User: The target is an Enterococcus ABC transporter domain-containing protein: MENQLVIEGMLLSRKTVTNQPISLTLKKGEGIGIYGPNGSGKSTLLDSISGILPLAEGRVTVNGILSYAMQFDGFQENLSCLDNLYLEANYAGIPKNERKERITKRAQECGVTSFLKKKVNKLSSGMRVRLMLAASLLVNPDVLLLDEAFNALDEETIVSMQAILHREKQNGLSILFVSHNKFHFESICESILLFPSLEVEAL

The starting design is a 78-residue minibinder: MSASKAEKRRNRQVAVFLLKRAIGEFNRKLKEADESGEESVEEIKEEFKKELKELKEELKKRFGVDYEFLFLFFFLLL

This is the structural model for those sequences.
């Protein structure tokens, strides 16, 4: 019954997708896939929800803490994974006395522990996405926005990430997942919003 | 009237998202310059410093808060 994200009549600030307002409700523990070709406005939707782009029209209400795993992770390449997780905790304003425990827990849950001392520029694509997921979860979000998070990953790694996100959903995390590949939505999303048509499909 | 606790938290999150995006674009430009061999790393770094300074000023204009504490490390990185 609890709505974690409510979008009411939002017009995307970038030209012209359909000139059609968007309304969407994301319930607690619900996953919705945003499916469509690259360049169809999917990332603009996430930028508008996150507040990066001011809304032209409409309203966005987030009930709780939002986290946004953007297509480019913004890590310090010459610093270790551990250093980057401490930076992320600082960005999020996590109390200093809680950081070590949160970092340790999320690194373990996301499979990062074994390479915490590696510099980010030495990571494989799969290791990097695991780090990005751990960083995104540090703040203990209620809503997680994912922008093409599984791009360029092998199937085994994708399935591993899907299992982690499924478990987070069972604990009440709501997810809005942008992808051009429907396989990425498995075990995460219950429905899809299609771009640019704005039609909704049950999965 | 001062911003609510929730509003301040939301504004900080937006500032962090924008900072991380700028860092991501910087990382991409560095990688492309390394692969092509044509662009100066020093020019990319100077452009990035300018972009961070402009972002800080934009956030101050938009939210009325000086987010210098988020940016300090990057001004000293180089």

How does it sit?

Model: All structures and binding effects here are predictions from computer-modelled interfaces, not measurements. The binder's first helix makes most of the contacts. Its Phe17 lies against the target's Ser50, Ile52, Leu66, Tyr68 and Met70, while its Lys20 and Arg21 form salt bridges with target Glu88 and Asp47. The second helix contributes Arg62, and the third adds hydrophobic contacts. This design is the initial baseline.

User: Round 1 makes R12E, F17V and R21E in the first helix. Arg12 hydrogen-bonds to the backbone of target Asn90 and Tyr91, and Phe17 and Arg21 sit as you describe. What does this do to predicted affinity?

Model: It reduces it greatly, so the baseline stays. Glu12 loses the hydrogen bonds, Val17 reaches only target Ile52 and Met70, and Glu21 cannot pair with Asp47. The binder's Gln13, Leu19 and Asn27 lose contacts too. Reversed charges and a smaller hydrophobic side chain may all contribute.

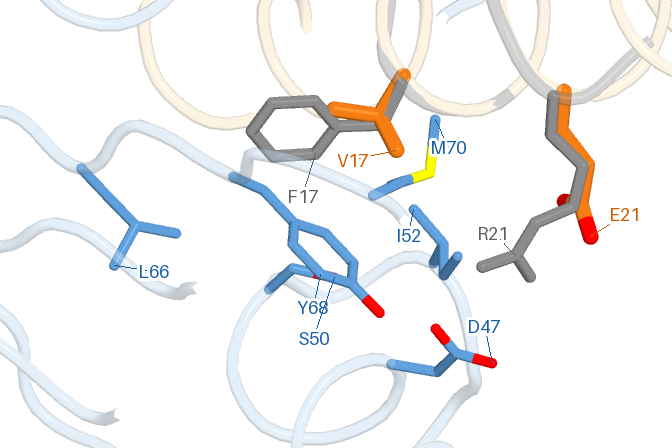
F17V and R21E near target Asp47, Ile52 and Met70, with old side chains gray, new ones orange and target residues blue. The close-ups each come from a single predicted structure, whose polar contacts are dashed; the text counts only contacts that most of the models share.

User: Round 2 makes R12L, V16E and K20I in that helix. Arg12 bonds to the target backbone, Val16 touches target Tyr91, and Lys20 pairs with Glu88. Claim: this variant binds better than the baseline. Agree?

Model: Disagree; it is predicted to bind worse and is dropped. Leu12 only grazes target Tyr91, and Ile20 trades the salt bridge for contact with Met70. Glu16 touches Tyr91 and Ala92 but sits near Glu88, so repulsion probably compounds the lost polar bonds.

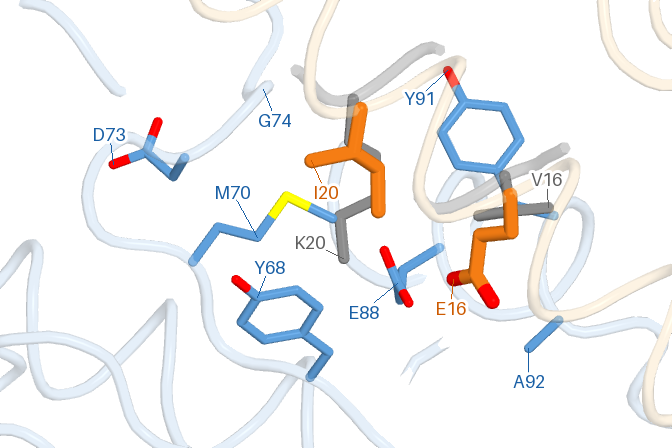
K20I and V16E near target Met70, Glu88 and Tyr91.

User: Round 3 combines S2P, R21E and R28E. Ser2, in the opening loop, and Arg28, in the first helix, have no lasting target contact; Arg21 pairs with target Asp47. Does this outperform the baseline?

Model: No, it is predicted to underperform, and the baseline holds. Pro2 makes no contact, Glu28 meets target Phe72, and Glu21 puts negative charge beside Asp47. Turning that attraction into repulsion is the likeliest cause, though it is not isolated.

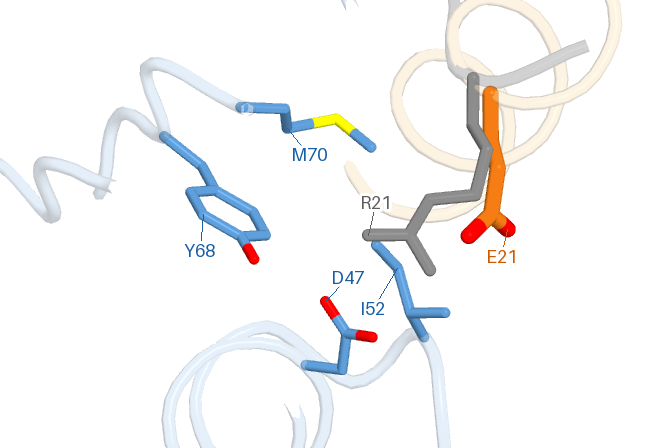
R21E near target Asp47 and Met70.

User: Round 4 is Q13E alone. Gln13, in the first helix, hydrogen-bonds to the backbone of target Leu66. What is the expected affinity change?

Model: An increase, and this becomes the baseline. Glu13 keeps the hydrogen bond and also nestles against Leu66, although binder Arg62 loses its hold on target Ile52 and Pro54. The gain belongs to this replacement, perhaps because glutamate fits more snugly while retaining glutamine's reach.

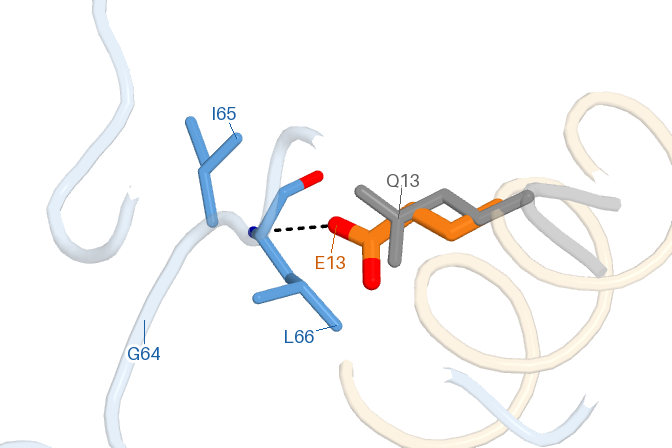
Q13E beside target Gly64, Ile65 and Leu66.

User: Round 5 makes R28E plus F73L and L77Y in the third helix. In this baseline, Arg28 touches target Phe72, Phe73 touches Leu87, and Leu77 skims Gln76 and Leu79. What happens to predicted affinity?

Model: It stays about level, so nothing carries forward. Glu28 and Leu73 keep the same partners, and Tyr77 only brushes target Gln76 and Asn78, apparently adding little.

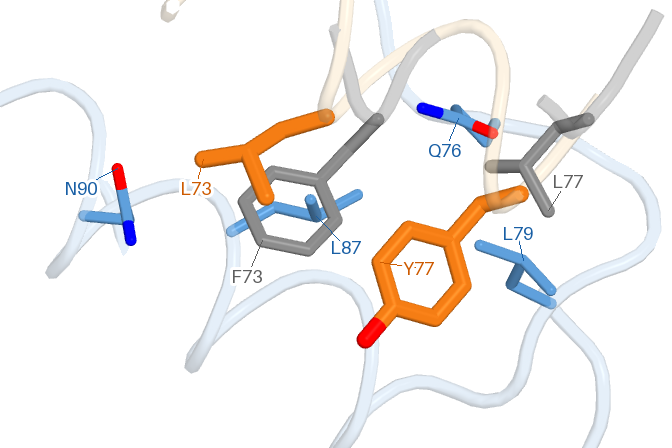
F73L and L77Y near target Gln76, Leu79 and Leu87.

User: Round 6 makes L18M in the first helix, with F74V and L77Y in the third. Leu18 touches target Ile52, Phe74 rests on Gln76, and Leu77 skims Gln76 and Leu79. Claim: this beats the baseline. Agree?

Model: Agree, it is predicted to bind better, and all three replacements join Q13E in the baseline. Met18 keeps the Ile52 contact, Val74 lightly touches target Gln76 and Tyr91, and Tyr77 settles against Leu79. L77Y brought no gain in round 5's combination, so the smaller Val74 may make room for its ring, but no single replacement can take the credit.

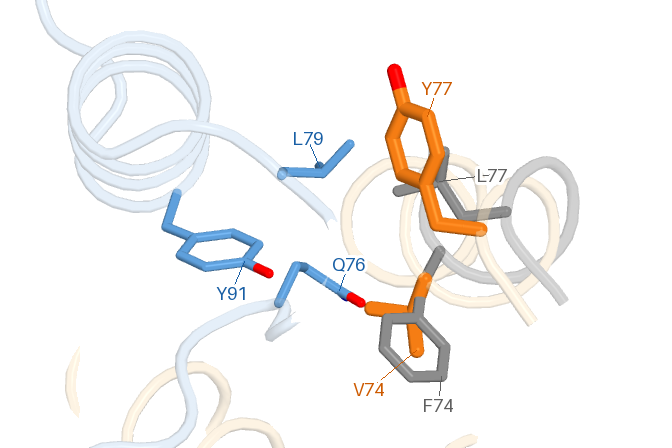
L77Y and F74V near target Gln76, Leu79 and Tyr91.

User: Round 7 is L78V, at the binder's tail, where Leu78 has no stable target contact. Does it outperform the baseline?

Model: No, they are predicted to perform alike, and Leu78 stays. Val78 is equally unengaged, which probably explains the tie.

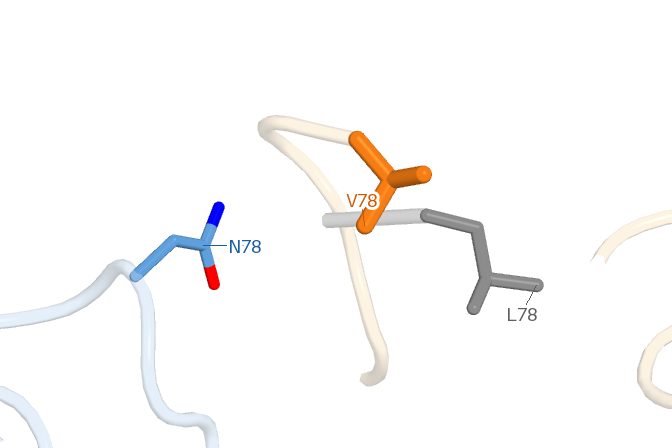
L78V near target Asn78.

User: Round 8 makes S4T in the opening loop, V14T in the first helix and F48A in the second. Of the old residues, only Val14 contacts the target, at Gly51. What affinity change is expected?

Model: None to speak of, so the baseline stands. Thr4 and Ala48 remain off the interface. Thr14 keeps the Gly51 contact and hydrogen-bonds to the backbone of target Ser50, a bond that may merely repay the cost of taking its hydroxyl out of water.

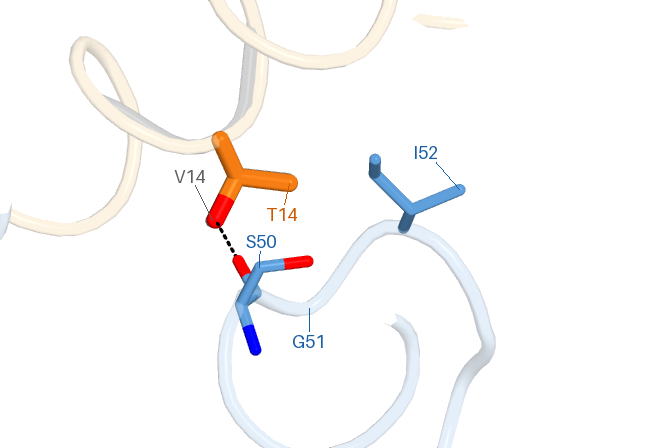
V14T beside target Ser50, Gly51 and Ile52.

User: Round 9 is A3P, in the opening loop, where Ala3 does not engage the target. How does predicted affinity respond?

Model: It hardly moves, and Ala3 is kept. Proline restricts the backbone, but Pro3 is also away from the target, so that presumably matters little.

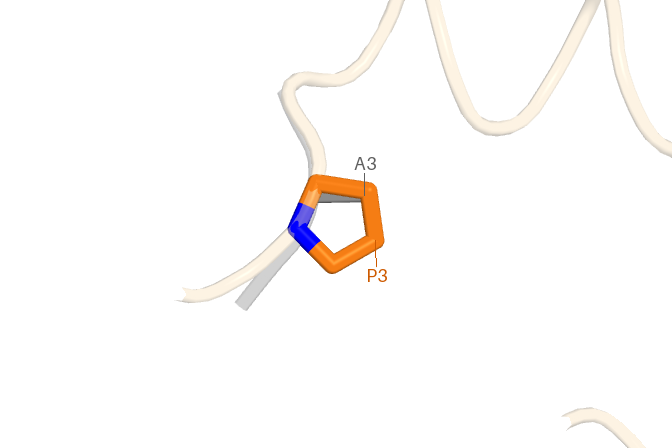
A3P, with no target residue close enough to be drawn.

User: Round 10 is R28E alone, replacing the arginine against target Phe72. Claim: it is the better binder. Agree?

Model: Disagree; it is predicted to be about equal and is not adopted. Glu28 still touches Phe72, suggesting that charge matters little here. That also points further toward R21E as the cause of round 3's loss.

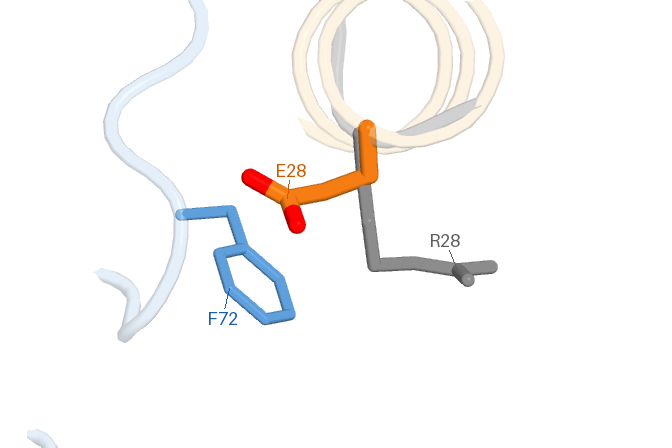
R28E beside target Phe72.

User: Round 11 makes V14T, L19I and I23V in the first helix, where the old residues touch target Gly51, Tyr91 and Gly74 respectively. Does this outperform the baseline?

Model: No, the predictions are similar, and the baseline remains. Thr14 again bonds to target Ser50 and Val23 still reaches Gly74, but Ile19 loosens against Tyr91 and binder Phe17 loses Met70. These small shifts may cancel or simply count for little.

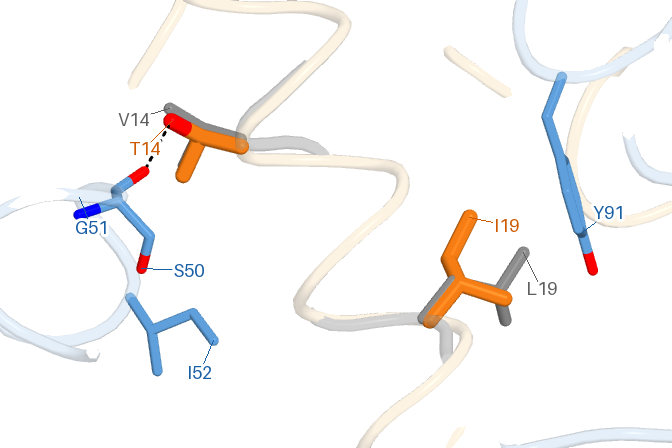
V14T and L19I near target Ser50, Gly51 and Tyr91.

User: Round 12 makes R9K, E13D and R21N, also in the first helix. Arg9 and Glu13 hydrogen-bond to the backbone at target Gly64 and Leu66 respectively, and Arg21 pairs with Asp47. What is the expected affinity change?

Model: A decrease, so these are discarded. Lys9 merely grazes target Ala92, Asp13 loses Leu66, and Asn21 keeps Met70 without the salt bridge. Binder Leu70 also leaves target Tyr91. Aspartate has glutamate's charge but seems too short here, although any of the replacements could contribute to the loss.

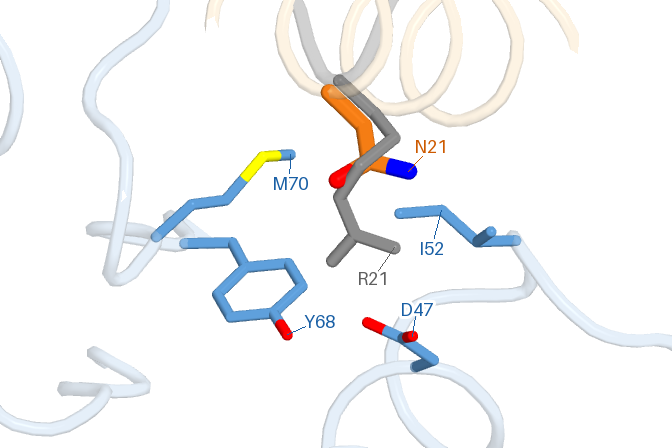
R21N near target Asp47 and Met70.

User: Round 13 makes R12S, F17W and K20E. Arg12 bonds to target Asn90 and Tyr91, Phe17's patch now includes Ser67, and Lys20 pairs with Glu88 while touching Tyr91. What does this do to predicted affinity?

Model: It lowers it, leaving the baseline in place. Ser12 loses the hydrogen bonds, Trp17 covers most of the patch but misses target Met70, and Glu20 faces Glu88's negative charge. Binder Arg9 and Glu13 lose their backbone bonds too. New contacts from binder Val14, Arg62 and Leu70 apparently cannot make up for the disrupted polar network.

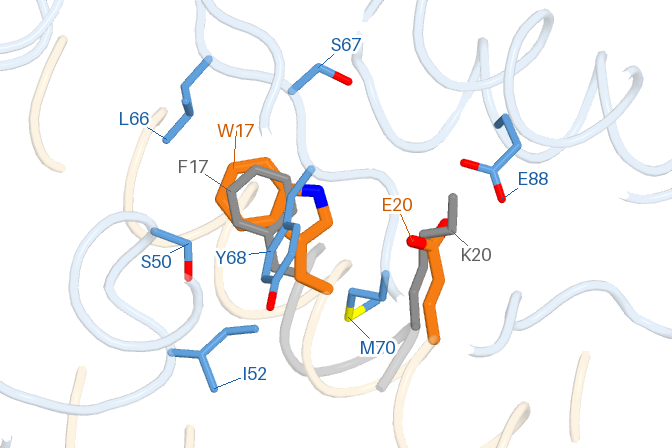
F17W and K20E near target Ile52, Tyr68, Met70 and Glu88.

User: Round 14 is F73L alone, where the third helix's Phe73 meets target Leu87. Claim: it improves on the baseline. Agree?

Model: Disagree; predicted binding is about the same, and Phe73 stays. Leu73 preserves the contact, so an aromatic ring seems unnecessary there.

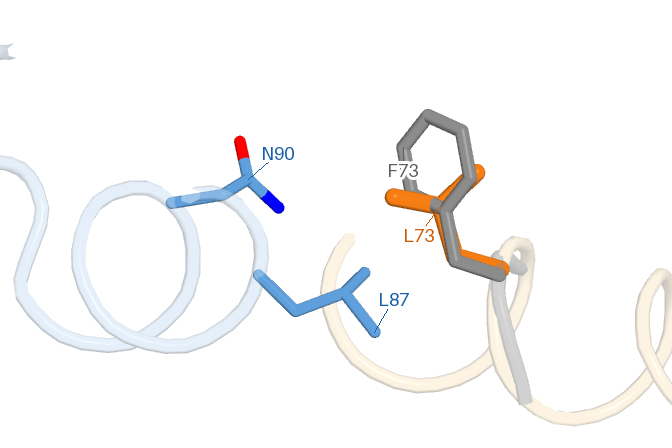
F73L near target Leu87 and Asn90.

User: Round 15 is V14T alone, replacing the valine against target Gly51. Does it outperform the baseline?

Model: No, they come out alike in the predictions, so Val14 remains. Thr14 keeps Gly51 and adds its bond to target Ser50, while binder Arg28 slips off Phe72. As in rounds 8 and 11, the extra hydrogen bond seems to bring no net benefit.

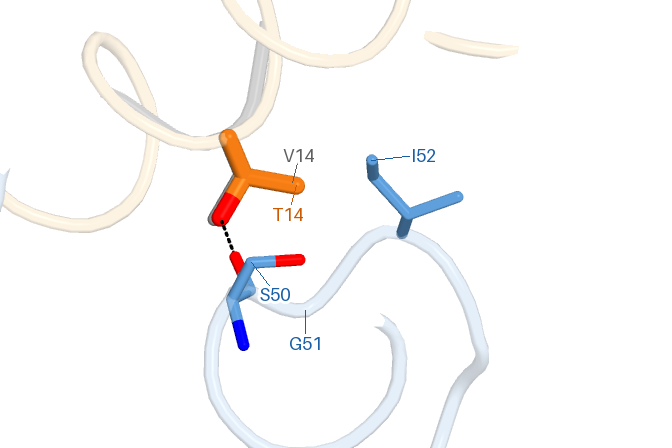
V14T beside target Ser50, Gly51 and Ile52.

User: Which design is best overall?

Model: The round 6 design, carrying Q13E, L18M, F74V and L77Y. It is predicted to bind better than the start, with a confidently modelled interface.

Its sequence is: MSASKAEKRRNREVAVFMLKRAIGEFNRKLKEADESGEESVEEIKEEFKKELKELKEELKKRFGVDYEFLFLFVFLYL

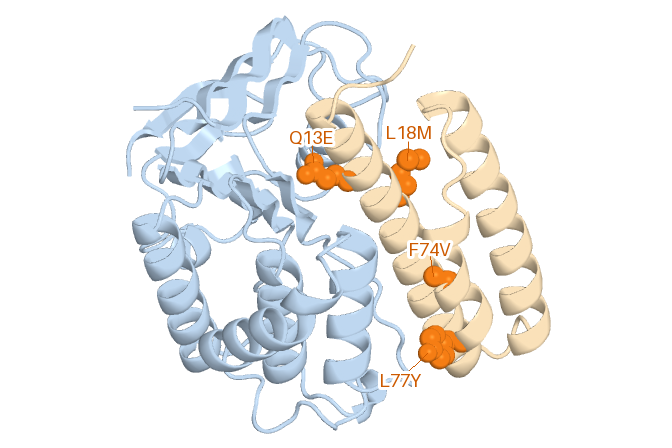
The final complex, with the target pale blue, the binder pale orange and side chains that differ from the start as orange spheres.

User: What does this target want from a binder?

Model: The predictions favor a first helix with Phe17 on the target's Ile52, Leu66, Tyr68 and Met70 patch, and positive Lys20 and Arg21 facing Glu88 and Asp47. They also favor long side chains that reach the target backbone: Arg9, Arg12 and Glu13. Of these preferences, only Glu13's is tested in isolation.

Hydrophobic binder residues at 16, 19 and 70 surround target Tyr91, and Met18, Val74 and Tyr77 are favored as a set. Position 14 accepts valine or threonine, 28 either charge, and 73 phenylalanine or leucine, while the replacements tried at the chain ends make little difference.

The predictions argue against acidic side chains near target Asp47 or Glu88, against shortening the backbone-bonding residues, and, more tentatively, against resizing the binder's Phe17.